# Mutating a minibinder against a Streptomyces colicin immunity domain

The binder covers a mostly helical surface on a colicin immunity domain-containing protein from Streptomyces phaeochromogenes. Valine, leucine and phenylalanine side chains form a nonpolar patch there, with serines, glutamates and a loop arginine nearby. Structures and outcomes alike come from computation, not from an assay.

Target sequence: MVPSVYFVLLEIFTERRITADEFESLYLFAFKNDREFHGEQVYGILNALFADVDAYCGDDSLFGPGDLGPDALRAAGERALGSLRNLEQRDV

Starting binder, 91 residues: SRKLLKALLKDAWLLMIIFAYELVREAGVGLEEAEEFVASLREDYEKGDAKSLAEKAKEFVKKVKGNIEGIEELEELAEEIEEVVEEIENN

Co-folded model of the target and the binder:
């Protein structure tokens, strides 16, 4: 089962209600404090998203090869949200 | 002490944002009401207004206690923030 916090964060981020900087802080907070194993497929999605968040750079003066900008991070969030929704529907 | 205060403020701010939007999604709280609350939290956090942030955390805990898993963590943060603020103000 996917905790509602991940759906909440991904929904408000992809809907542009929070900035990429805010999403970075919120996601890292939620993911690093998550003490439950959600299964390999869900964990794989969350861990891939964590890698994208880790690659995010909101400071243009520090931005370099391999970094993600805000739009690229939001696209990664959209993919993660879609993947999590698909898995949840399969558990019906 | 000020470094500790900054960390406590950030944790309380992030928890309240998460909980506010969880109430929208799970409990039918109005999105506009939640966004007004979140905007006021951003203002407090950006100004470093620890007293205001702690007061809002305490009021939030009273309002939703029993409806959100993990709300006790926010209550503890609010108390710690007040203690650190008093410590700074008395030195």

The binder's first helix lies across the patch, while its second reaches target R17 and E22. Each mutant is made from, and compared with, the incumbent, the best design so far.

## R25I, E26R

The predicted result for R25I with E26R is a large loss of binding relative to the incumbent. In helix 1, binder R25 packs against target F7 and V8 and forms a salt bridge with E11, while binder E26 grazes target S4. The mutant has no reliable pose. Isoleucine cannot form that bridge, a plausible cost.

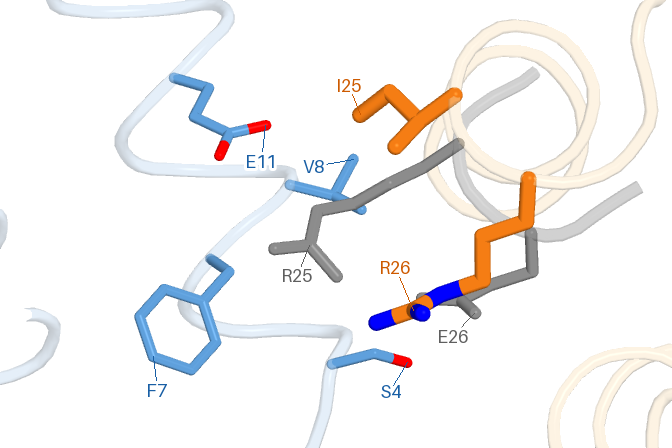
R25I and E26R near target S4, F7, V8 and E11, with old side chains gray, new ones orange and target residues blue. Throughout, dashed lines are the polar contacts of just the one model drawn; a bond that most other predictions lack is treated as absent in the text.

## E22R, E26K

Predicted binding verdict for E22R with E26K: much worse. Binder E22, in helix 1, hydrogen-bonds to target S4. Both mutations reverse a charge beside that serine, which may be unfavorable, but no dependable placement emerges to show why.

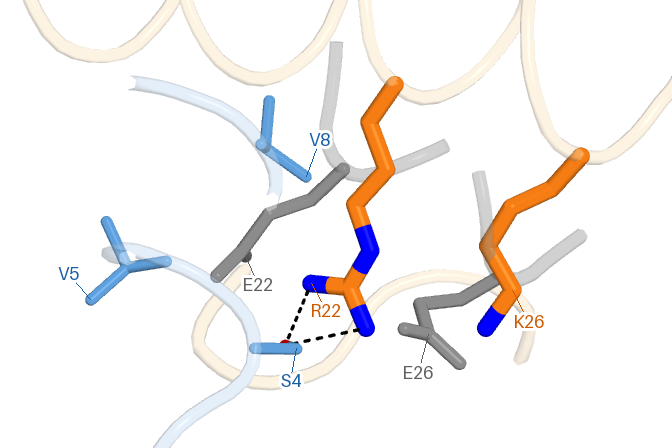
E22R and E26K near target S4, V5 and V8.

## L15W, E22D, R25V

Carrying L15W, E22D and R25V, the binder is severely impaired in modelled binding. Its position is uncertain. Tryptophan enlarges binder L15, a helix 1 contact with target F29, aspartate shortens the reach toward target S4, and valine cannot pair with target E11. Any of these could contribute.

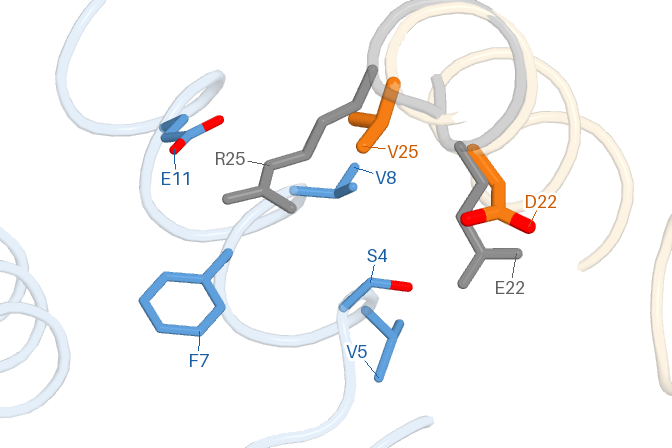
R25V and E22D, laid onto the earlier design's pose, near target S4, V8 and E11.

## K10L, L15F

In the K10L, L15F mutant, the predicted interaction is greatly weakened. Binder K10, in helix 1, only brushes target S25, and binder L15 rests on target F29. A second aromatic ring might seem to suit F29, but no convincing complex forms, leaving the cause open.

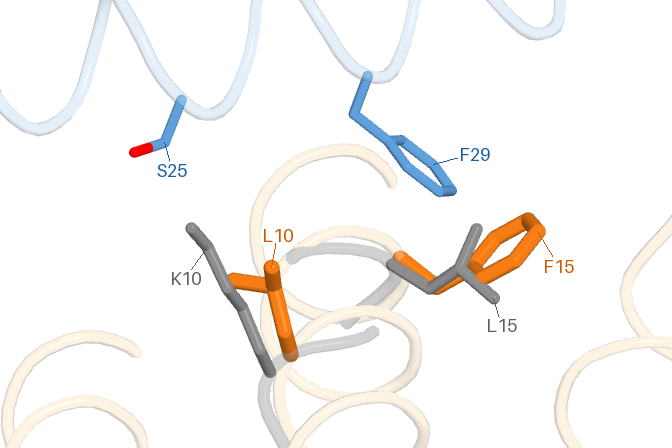
L15F and K10L near target S25 and F29.

## L15P, I18M

Modelling suggests that with L15P and I18M the binder loses affinity. Binder I18, in helix 1, sits against target V5, L26 and F29. The mutant's contacts are unresolved. Proline probably disturbs the helix, though methionine may share the blame.

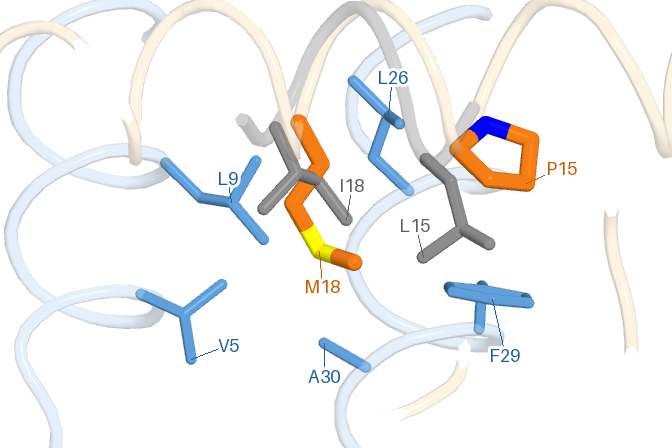
I18M and L15P near target V5, L26 and F29.

## I17L, E26D, L31Y

Here I17L, E26D and L31Y sharply lower predicted binding. Binder I17, in helix 1, meets target L26, binder E26 is near target S4, and binder L31, in helix 2, leans on target R17. Tyrosine adds considerable bulk, but without a trustworthy pose the loss cannot be assigned.

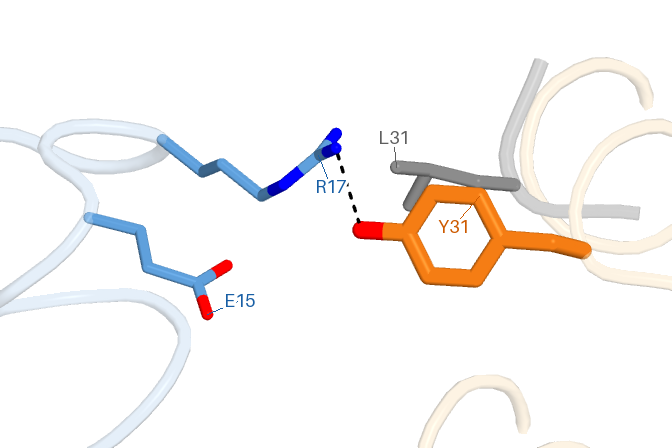
L31Y near target E15 and R17.

## E22M, E35D

For E22M with E35D, the computed result is a gain in binding, and this mutant becomes the incumbent. Methionine trades the hydrogen bond to target S4 for light contact with S4 and V8. In helix 2, binder D35 keeps the salt bridge that E35 made with target R17. Binder I18 loses contact with target V5. A flexible nonpolar chain may suit V8, but these contacts do not clearly explain the gain.

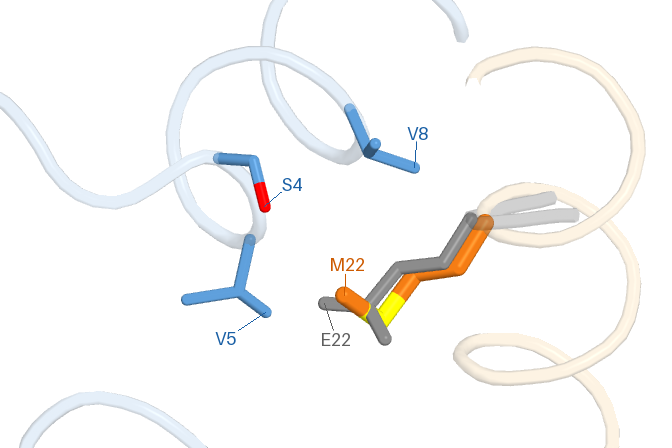
E22M near target S4, V5 and V8.

## L15F, I18M, R42N

The modelled verdict on L15F, I18M and R42N is weaker binding. Binder F15 still meets target F29, but M18 leaves F29 for L9 while keeping L26. In helix 2, N42 gives up the salt bridge from binder R42 to target E22.

Elsewhere, binder L14 moves off target S25 and F29 and gains target E22, binder I17 loses target L26, and binder M22 settles against target V8. The missing bridge and rearranged packing are both plausible costs.

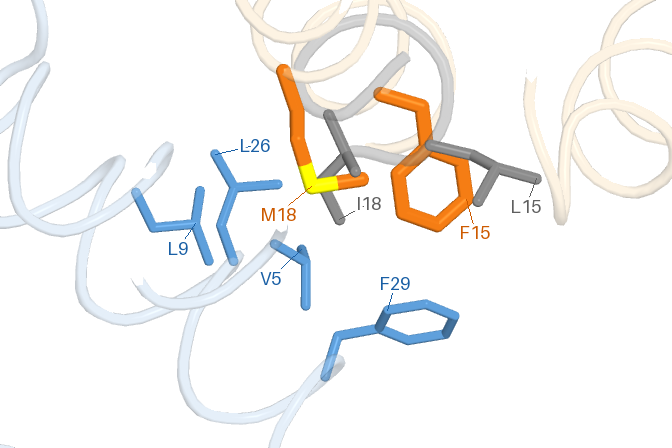
I18M and L15F near target V5, L9, L26 and F29.

## M16I, M22L, L31E

With M16I, M22L and L31E, the binder is expected to bind far less well. Binder M16, in helix 1, has no persistent target contact. Leucine adds branching near target S4 and V8, and glutamate replaces a nonpolar contact with target R17. Despite that potential charge pair, no reliable pose results.

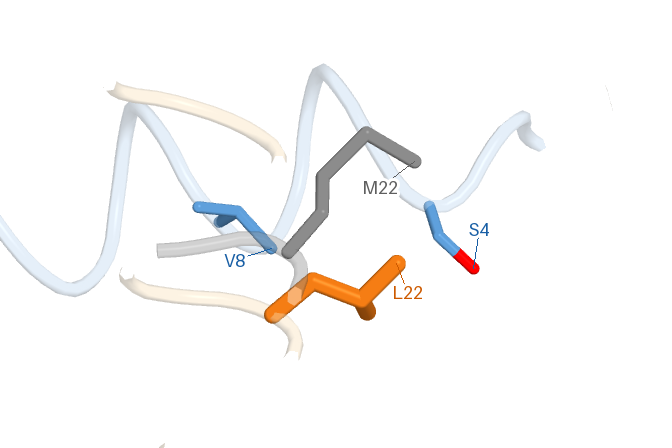
M22L near target S4 and V8.

## L14V, D35Y

The computed interaction is much weaker in the L14V, D35Y mutant. Binder L14, in helix 1, spans target S25, L26 and F29, and valine may be too short to do so. Tyrosine removes the charge that pairs with target R17. Both explanations are tentative because the binder cannot be placed with confidence.

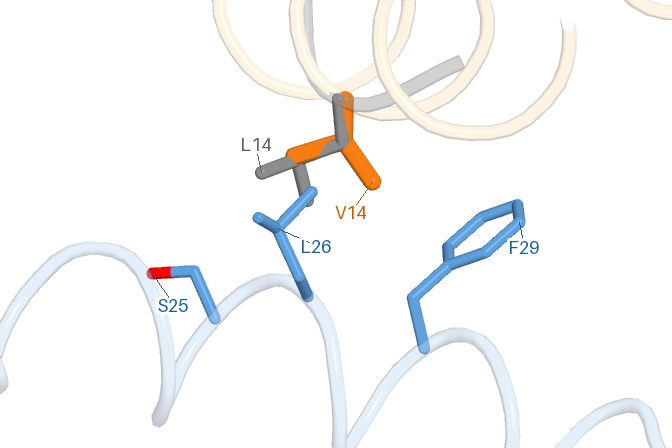
L14V near target S25, L26 and F29.

## K10R, I17E, I18Q

Modelling indicates a large loss of affinity with K10R, I17E and I18Q. The pose is unresolved. Arginine keeps the charge near target S25, whereas the other mutations put polar groups where isoleucines cover target L26 and F29. Burying those groups would probably be costly.

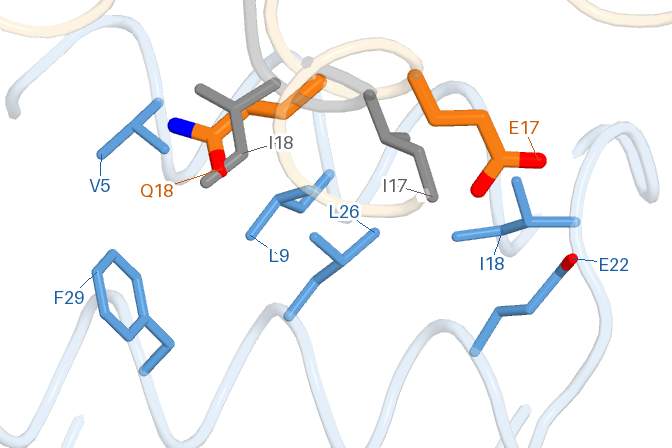
I18Q and I17E near target V5, L26 and F29.

## E26Y, E79K

Together, E26Y and E79K raise predicted binding, and both are carried forward. Binder Y26 packs against target S4, which glutamate only skimmed, and binder M22 now rests on target V8. Position 79, in helix 4, has no lasting target contact before or after. Fuller coverage of S4 and V8 is a likely explanation, though the distant charge reversal may also matter.

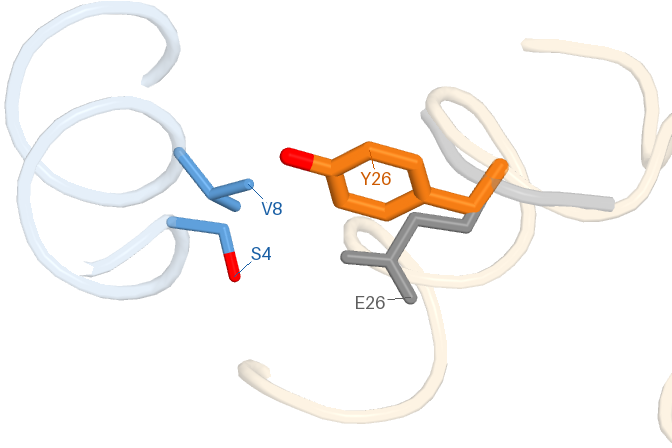
E26Y near target S4 and V8.

## I17Y, R25T

The outcome for I17Y with R25T is a large drop in computed binding. Binder Y17 keeps target L26, adds target I18 and E22, and hydrogen-bonds to that glutamate. Binder T25 retains target V8 but loses F7 and the E11 salt bridge. The new contacts may not make up for that bridge, or tyrosine may itself fit poorly.

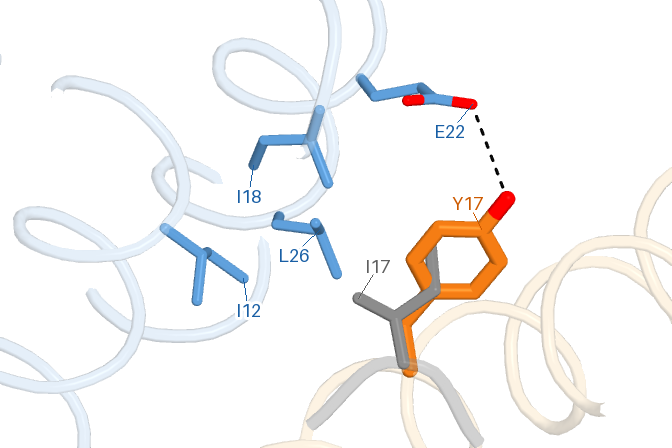
I17Y near target I18, E22 and L26.

## R25K, L31I, N67K

Predicted binding verdict for R25K, L31I and N67K: improved, making this the incumbent. Binder K25 gives up target F7 but keeps V8 and the E11 salt bridge. Binder I31 lies against target R17 as leucine did, and position 67, in helix 3, stays clear of the target. Binder Y26 gains a hydrogen bond to target S4. That bond may help, but no single mutation can be credited.

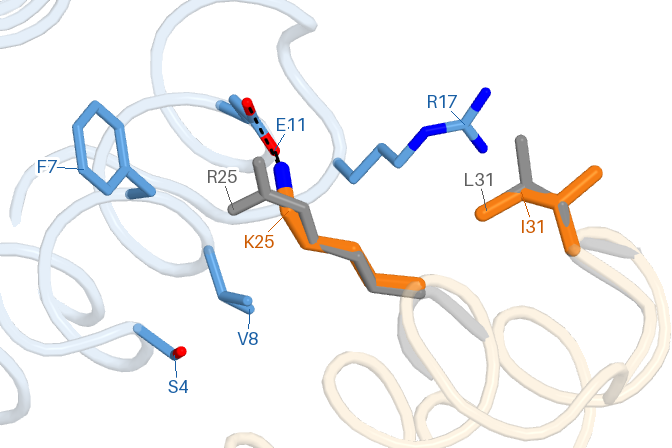
R25K and L31I near target F7, V8, E11 and R17.

## D11Q, I17V, I18T

Carrying D11Q, I17V and I18T, the binder is heavily impaired in predicted binding. In helix 1, binder Q11 makes fuller contact with target F29 than aspartate did, and V17 keeps target L26. Binder I18 covers target V5, L26 and F29 in the incumbent, but T18 reaches only V5. The smaller, more polar threonine probably leaves the patch underfilled.

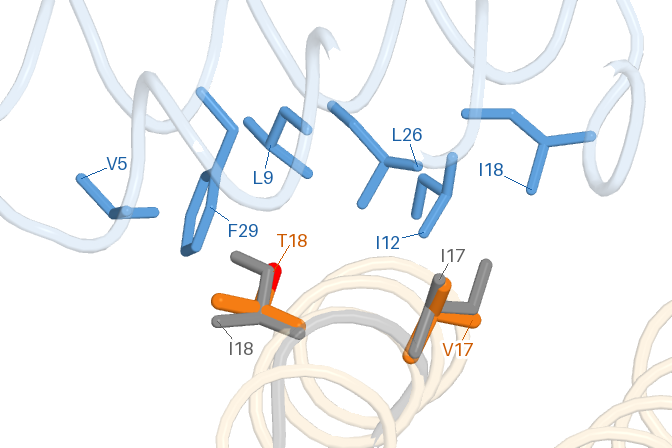
I18T and I17V near target V5, L26 and F29.

## Y21F, K25R, I31V

In the Y21F, K25R, I31V mutant, the modelled interaction is weakened. Binder F21, in helix 1, meets target I12 and R17 just as tyrosine does by this stage. Binder R25 keeps target V8 and the E11 bridge, and V31 keeps target R17. These unchanged contacts do not explain the loss.

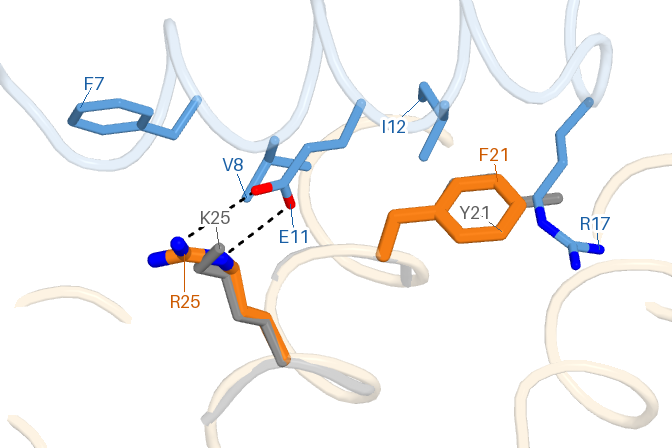
Y21F and K25R near target V8, E11, I12 and R17.

## I31V, E43K

Modelling suggests the binder retains about the same affinity with I31V and E43K, so the incumbent stays. Binder V31 still touches target R17, and position 43, in helix 2, makes no stable target contact either way. Valine seems tolerated, which points to Y21F or K25R as the source of the preceding loss.

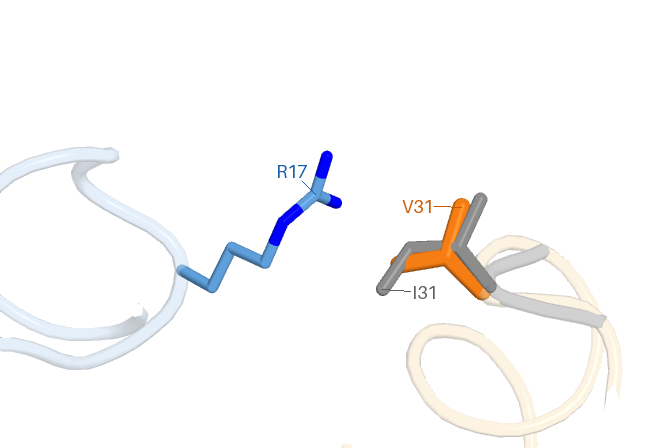
I31V beside target R17.

## L14Q, I18L

Here L14Q and I18L greatly lower expected binding. Binder Q14 keeps target L26 and F29 but loses S25. Binder L18 keeps target V5 but exchanges L26 and F29 for L9. Target S4 also loses its packing with binder M22 and its hydrogen bond with Y26. A polar group on the patch and a differently branched side chain may together unsettle the helix's fit.

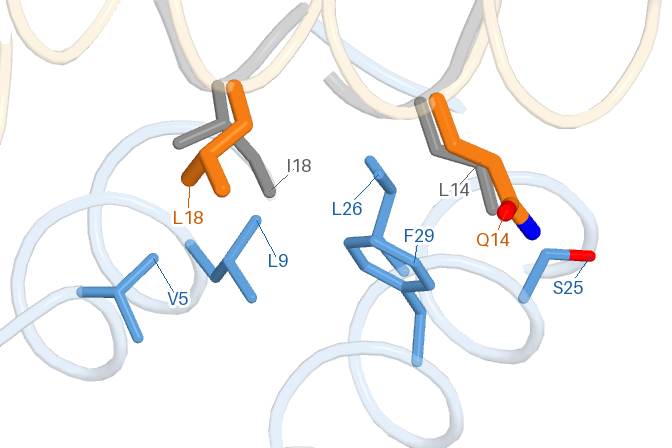
I18L and L14Q near target L9, S25, L26 and F29.

## The resulting design

The best design carries E22M, R25K, E26Y, L31I, E35D, N67K and E79K. It is predicted to bind far better than the start, with a confidently modelled interface.

Final sequence: SRKLLKALLKDAWLLMIIFAYMLVKYAGVGIEEADEFVASLREDYEKGDAKSLAEKAKEFVKKVKGKIEGIEELEELAKEIEEVVEEIENN

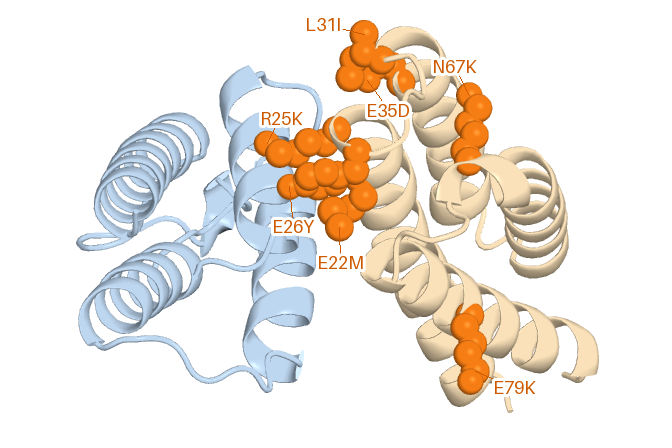
The whole final complex, target pale blue and binder pale orange, with side chains that differ from the start as orange spheres.

## What the predictions favor

The predictions favor aliphatic side chains over target V5, L26 and F29, supplied by binder L14, L15, I17 and I18. Every mutant altering these fares worse, even with conservative replacements, although mutations always come in combination. Beside them, binder W13 rests against target E22, and Y21 against target I12 and R17.

Around target S4 and V8, the favored arrangement is a flexible methionine at binder position 22 and a tyrosine at 26 that both packs and hydrogen-bonds. Charged groups complete the interface: binder K25 pairs with target E11, D35 with target R17, and R42 with target E22. Target R17 also takes a branched nonpolar neighbor, isoleucine or valine, at binder position 31.

The models argue against removing those salt bridges, putting polar or bulky groups in place of the central leucines and isoleucines, and introducing proline into the first helix.